# Editing a minibinder against a TNase-like domain

The binder covered a patch of strands and neighbouring loops on a TNase-like domain-containing protein from Alphaproteobacteria. This surface mixed aliphatic and aromatic side chains with charged residues and exposed backbone.

Target sequence: MPAIAAKPRCSAIDGDTLRCGRERIRLIGIDAPEMPGHCRPGRLCAVGDPFASRDSLANALFAPIVIERVGRDRYGRTLAFVSAGGEDLSCVQLRRGQARYRPDWDVGNRVGRCQGR

Starting binder, 67 residues: YMFLDEEDLNKAAALYDKGDMKGLDAFIDSLSKEDLEKAARQFTRVAGMGSDAAAEIARRVKKKLAQ

Structure prediction before any mutation:
């Protein structure tokens, strides 16, 4: 009998970006540490361990995913809110200290609502 | 793309995507001040994430607000 295996639909590229098939999805409202060589000169990049940030995001992907797409950036990435198991992944990254909150990127102020006191 | 609960924002984005700039400006002209302020905030945030479409929409909305 053939076994039916569910393949992961998305994987973490870094702490704020997913790859889902051919689609790259950029999480709204946060900025995660960049992987080595990816912080362009003259840009202010988030401080932290990019591998820990990516692994944190990857671990959250084991639950059912819902993607609410908002737009596309100039690099072809989809700008979106993504939830896994009913929990917003931008919020997960903030709660775990794996990304920096960007209020100037927080569409609808939805990510800021998960920022505690 | 679609803002699930934001019909006005989605309409503006769709008009931009079609290249219908007259339609976009007419739609912006039809919005209340409150709706213009909301659109300016939200499209500015999407533009900050790297969307050129949102940047142009925000510019047009802000121009209307300044009148």
């Amino acid at each position: 009998m053939p076994a039916i295996a569910a393949k992961p639909r998305c994987s973490a590229i870094d702490g704020d970006t997913l790859r889902c098939g051919r689609e790259r999805i950029r999480l709204i409202g946060i900025d995660a540490p960049e992987m080595p060589g990816h912080c362009r000169p003259g840009r202010l990049c988030a401080v932290g361990d990019p591998f820990a940030s990516r692994d944190s995001l990857a671990n959250a992907l084991f639950a059912p995913i819902v993607i609410e797409r908002v737009g596309r950036d100039r690099y072809g990435r989809t700008l979106a809110f993504v939830s896994a198991g009913g929990e917003d992944l931008s919020c997960v990254q903030l709660r775990r200290g794996q990304a920096r909150y960007r209020p100037d990127w927080d569409v609808g102020n939805r990510v800021g609502r998960c920022q505690g006191r | 793309y679609m803002f699930l609960d934001e019909e006005d924002l989605n309409k503006a984005a769709a008009l931009y995507d079609k290249g219908d700039m007259k339609g976009l400006d007419a739609f912006i002209d039809s919005l209340s001040k409150e709706d213009l302020e909301k659109a300016a905030r939200q499209f500015t945030r999407v533009a900050g994430m790297g969307s050129d479409a949102a940047a142009e929409i925000a510019r047009r909305v802000k121009k209307k607000l300044a009148q």

The target's strands supplied Arg26, Ile28, the stretch from Glu68 to Asp73, Leu79 and Phe81. Its loops added Arg74 and the stretch from Asp104 to Gly108. All structures and binding effects here were computed rather than measured, and may be mistaken.

Each round applied edits to the template, the best design so far, and compared the variant with it.

## Round 1: Y1N+Q42Y+M49K

With Y1N+Q42Y+M49K, predicted binding was weaker, and the starting design remained the template. Binder Tyr1 had rested on target Val70 and Gly71, while binder Gln42 hydrogen-bonded to the backbone of target Gly108. Binder Met49 had nestled among target Arg26, Ile28, Leu79 and Trp105. The variant could not be placed reliably, so its contacts were unknown. A charged lysine may have suited that largely nonpolar site poorly.

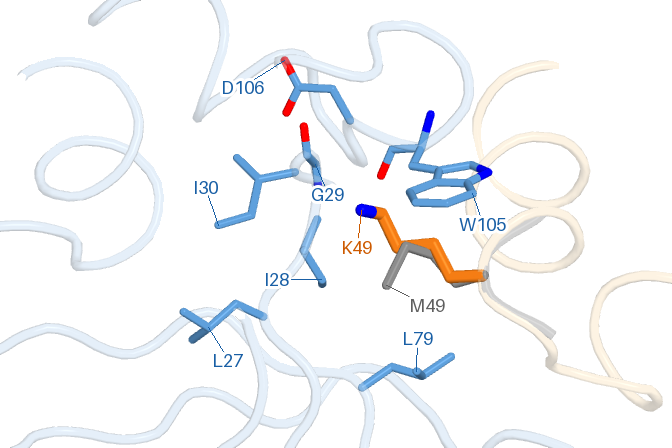
M49K laid onto the template's pose, with the old side chain gray, the new one orange and target residues, including Ile28, Leu79 and Trp105, blue. Each close-up shows one of several predicted models, with close polar atoms joined by dashes; a bond that most other predictions lack is treated as absent in the text.

## Round 2: Y1E+M49Y+S51D

Y1E+M49Y+S51D weakened predicted binding and was dropped. Ser51, in a binder loop, had only grazed target Arg72, Asp73 and Leu79. No dependable pose emerged, but a rigid tyrosine might not have fitted where the binder's flexible Met49 did.

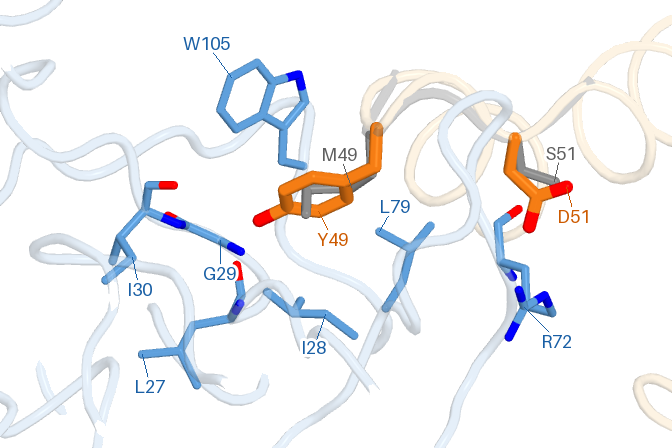
M49Y+S51D laid onto the template's pose, near target Ile28, Arg72, Leu79 and Trp105.

## Round 3: Y1R+M2Y+R45K

Predicted binding for Y1R+M2Y+R45K was weaker, leaving the template unchanged. Arg45, in the binder's third helix, had lain against target Asp104, Trp105 and Val107 and hydrogen-bonded to the backbone of target Asp106. Lysine kept the charge but not arginine's flat, branched tip. With the pose uncertain, its effect could not be separated from the two N-terminal edits.

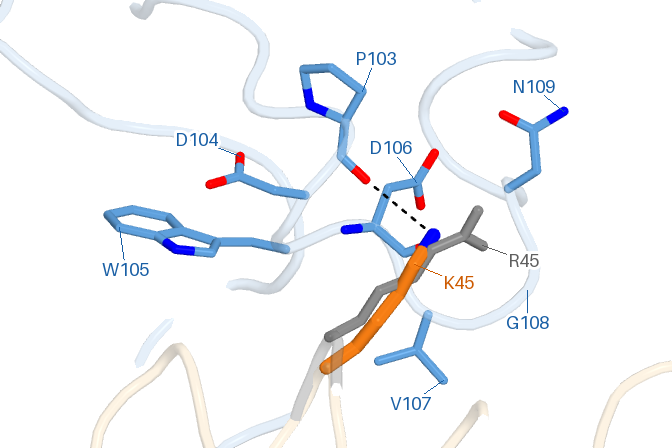
R45K beside target Asp104, Trp105, Asp106 and Val107.

## Round 4: R45L+M49W+G50E

The R45L+M49W+G50E variant had weaker predicted binding and was set aside. It altered two binder side chains that had touched target Trp105, along with binder Gly50, whose backbone had hydrogen-bonded to that of target Arg74. Its placement was unresolved. Tryptophan may have been too bulky, or the loop may have needed glycine's conformational freedom.

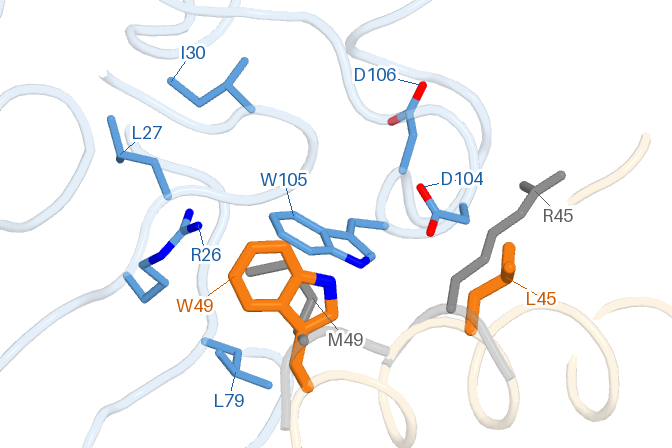
R45L+M49W with target Arg26, Leu79, Trp105 and Asp106.

## Round 5: R45V+D52R

R45V+D52R gave weaker predicted binding and was not kept. Asp52, in the binder's fourth helix, had formed a salt bridge with target Arg74. Reversing that charge could have caused repulsion, while valine lacked the reach of binder Arg45. No trustworthy pose was available to test either idea.

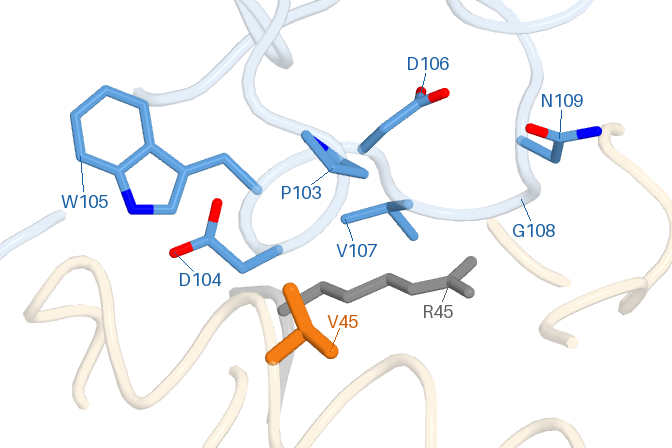
R45V next to target Asp104 through Gly108.

## Round 6: L4F+M49R+D52M

After L4F+M49R+D52M, predicted binding was weaker, so the template stood. Binder Leu4 had only brushed target Glu68. Although the new contacts were undetermined, the other edits offered likelier explanations: one brought charge into the methionine's nonpolar surroundings, and the other removed the acidic partner of target Arg74.

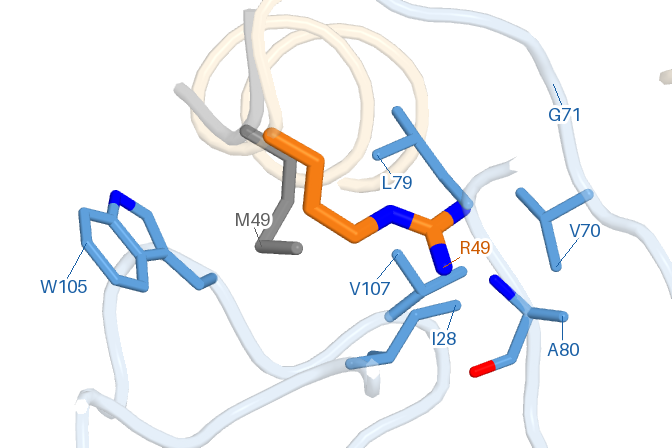
M49R laid onto the template's pose, among target Ile28, Val70, Leu79 and Trp105.

## Round 7: G48K

G48K alone made predicted binding weaker, and the template was unchanged. Gly48, in the binder's third helix, had hydrogen-bonded through its backbone to target Trp105. Lysine could in principle make the same bond, and the variant had no clear pose, so the contacts did not explain the loss.

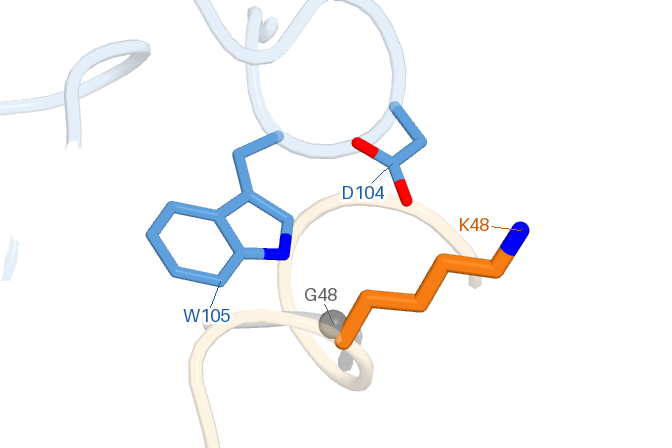
G48K beside target Asp104 and Trp105.

## Round 8: L4E+A13F

With L4E+A13F, predicted binding was much stronger, and this variant became the template. Ala13, in the binder's first helix, had made no lasting contact, whereas Phe13 lay against target Val70 and Gly71. Binder Glu4 had no steady partner. Covering nonpolar strand surface with an aromatic ring plausibly helped, although neither edit was tested alone.

The binder also shifted. Its Tyr1 left target Val70 and Gly71, and its Val46 eased away from target Val107. Binder Glu6 gained a salt bridge with target Arg110 but approached the like charge of target Glu68.

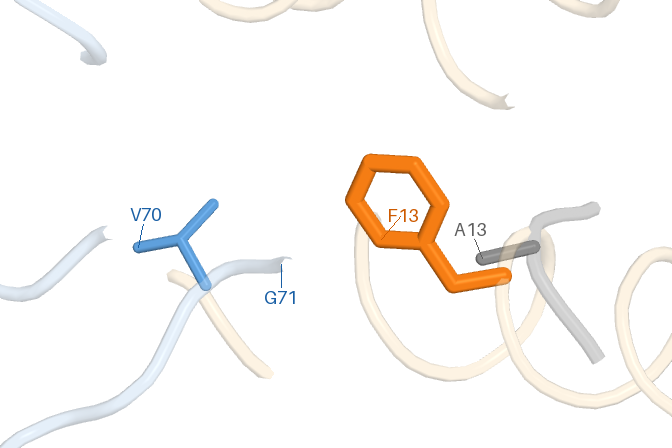
A13F with target Val70 and Gly71.

## Round 9: G48L+S51D

G48L+S51D left predicted binding much weaker and was discarded. In the new template, binder Ser51 hydrogen-bonded to the backbone of target Arg72, and binder Gly48 still bonded to target Trp105. The variant found no reliable placement. Aspartate, unable to donate a hydrogen bond as serine does, may have disturbed the loop.

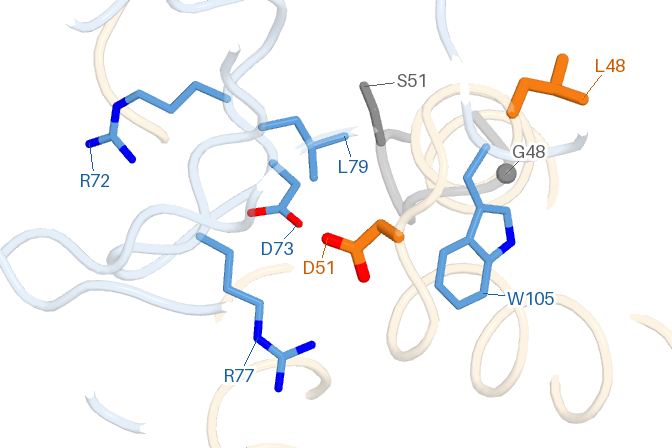
G48L+S51D near target Arg72, Asp73 and Trp105.

## Round 10: M49F+S51D

For M49F+S51D, predicted binding was far weaker, and neither edit was retained. Phenylalanine preserved the nonpolar character of binder Met49, so shape may have mattered beside target Ile28, Leu79 and Trp105. However, the pose was uncertain, and losing the serine could equally have been responsible.

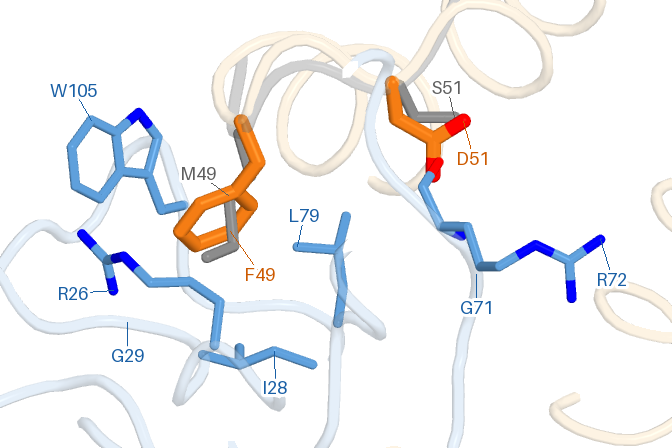
M49F+S51D laid onto the template's pose, with target Arg26, Ile28, Arg72, Leu79 and Trp105.

## Round 11: R45L

R45L alone produced much weaker predicted binding, so the template stayed. Leucine's side chain could not reproduce the arginine's hydrogen bond to the backbone of target Asp106, and no convincing pose remained. This template apparently depended on the arginine's hold on that loop.

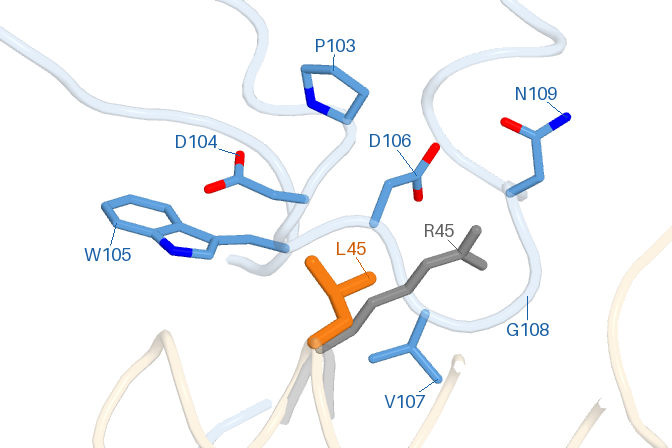
R45L laid onto the template's pose, beside target Asp104 through Val107.

## Round 12: E6R+S51F+D52E

Predicted binding with E6R+S51F+D52E was much weaker, and the variant was dropped. Its contacts could not be assigned. Reversing binder Glu6 presumably cost the salt bridge to target Arg110, and phenylalanine lacked the hydroxyl of binder Ser51. D52E kept the charge that had paired with target Arg74, on a longer side chain.

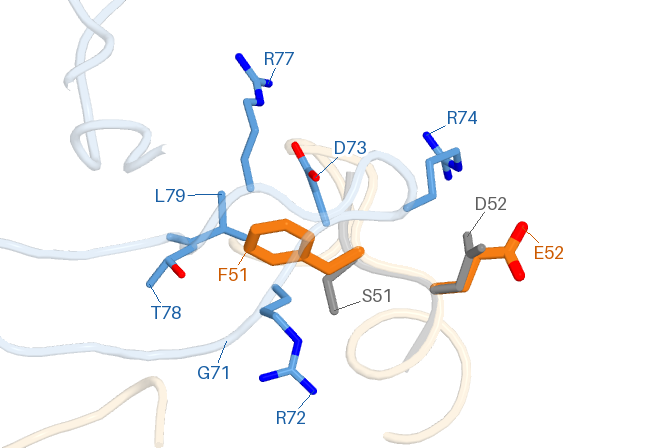
S51F+D52E near target Arg72, Asp73 and Arg74.

## Round 13: R45P+V46A+D52K

R45P+V46A+D52K greatly weakened predicted binding and was not carried forward. Binder Val46 had touched target Val70, Leu79 and Val107 only lightly. Proline may have distorted the binder's third helix, and lysine may have repelled target Arg74, but no settled pose distinguished these causes.

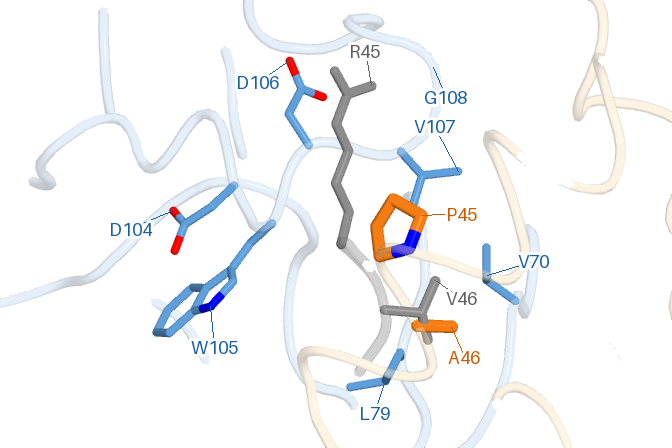
R45P+V46A with target Val70, Leu79, Trp105 and Val107.

## Round 14: R45K+S51N

The pair R45K+S51N gave far weaker predicted binding, leaving the template in place. Both original binder residues had hydrogen-bonded to the target's backbone, at Asp106 and Arg72 respectively. Even these conservative replacements may have misaligned such directional bonds, though the variant's geometry was unclear.

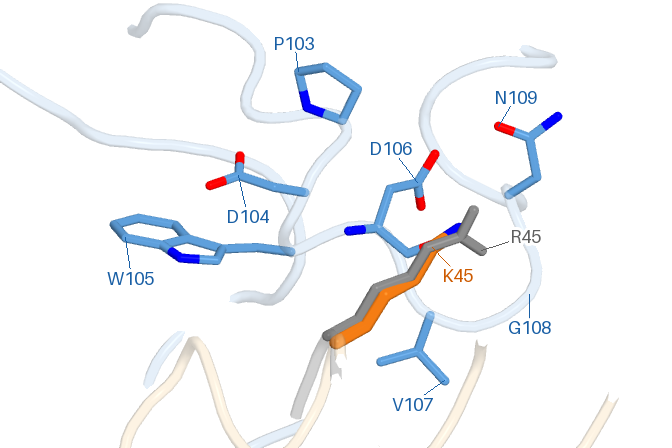
R45K alongside target Asp104, Trp105 and Asp106.

## Round 15: E4L+R45L+G48K

E4L+R45L+G48K gave much stronger predicted binding and became the template. The pose shifted, and binder Leu45 sat against target Ile28, Trp105 and Asp106, reaching a nonpolar strand residue that Arg45 had not. Binder Lys48 kept the backbone bond to target Trp105, while the restored binder Leu4 made no steady contact.

Elsewhere, binder Tyr1 leaned on and hydrogen-bonded to target Glu68, and binder Phe3 replaced Phe13 against target Val70. Binder Glu6 lost both its bridge to target Arg110 and its unfavorable proximity to target Glu68.

R45L and G48K had each weakened predicted binding alone, on their respective templates. Their effects therefore seemed to depend on the surrounding sequence, perhaps through the shifted pose, and no single edit could take the credit.

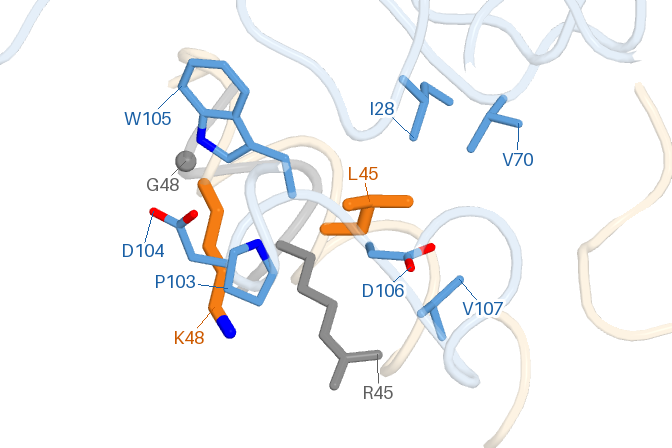
R45L+G48K with target Ile28, Trp105 and Asp106.

## Round 16: Y1S

Y1S made predicted binding stronger and was kept. Binder Ser1 only skimmed target Glu68, giving up the tyrosine's packing and hydrogen bond. These local contacts did not explain the gain, although a smaller terminal residue may have let its neighbours settle differently.

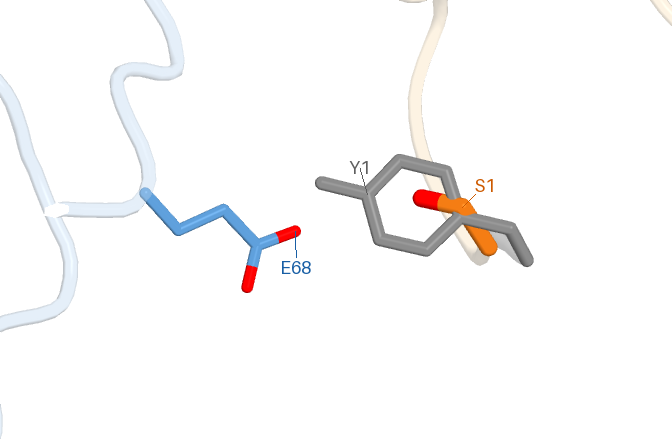
Y1S beside target Glu68.

## The resulting design: Y1S+A13F+R45L+G48K

The round 16 variant was the best overall, with a confidently modelled interface and much stronger predicted binding than the start.

Its sequence: SMFLDEEDLNKAFALYDKGDMKGLDAFIDSLSKEDLEKAARQFTLVAKMGSDAAAEIARRVKKKLAQ

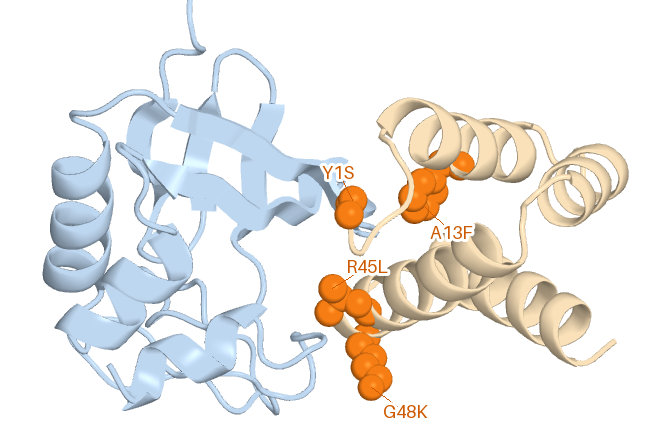
The whole complex, with the target pale blue, the binder pale orange and the Y1S+A13F+R45L+G48K side chains as orange spheres.

## What this target wants from a binder

The predictions favored a nonpolar centre on the binder's third helix, where Leu45, Val46 and Met49 together covered target Ile28, Val70, Leu79 and Trp105. Beside it, the backbones of binder Lys48 and Gly50 hydrogen-bonded to target Trp105 and Arg74. Leucine at binder position 45 and lysine at 48 were favored only when introduced together with Leu4 on a template carrying Phe13. Otherwise, arginine and glycine fared better.

Around this centre, the best model used further nonpolar side chains: binder Met2 and Phe3 on target Val107, binder Phe3 and Leu9 on target Val70, and binder Phe13 on target Arg72. The binder's acidic Glu6 and Asp17 paired with target Arg69 and Arg72, and its Gln42 bonded to the backbone of target Val70. At binder position 1, serine was preferred to tyrosine in this setting.

The predictions disfavored charged or aromatic replacements for binder Met49, and every tested change to binder Gly50, Ser51 or Asp52. Those edits always came with others, so the evidence against each was indirect.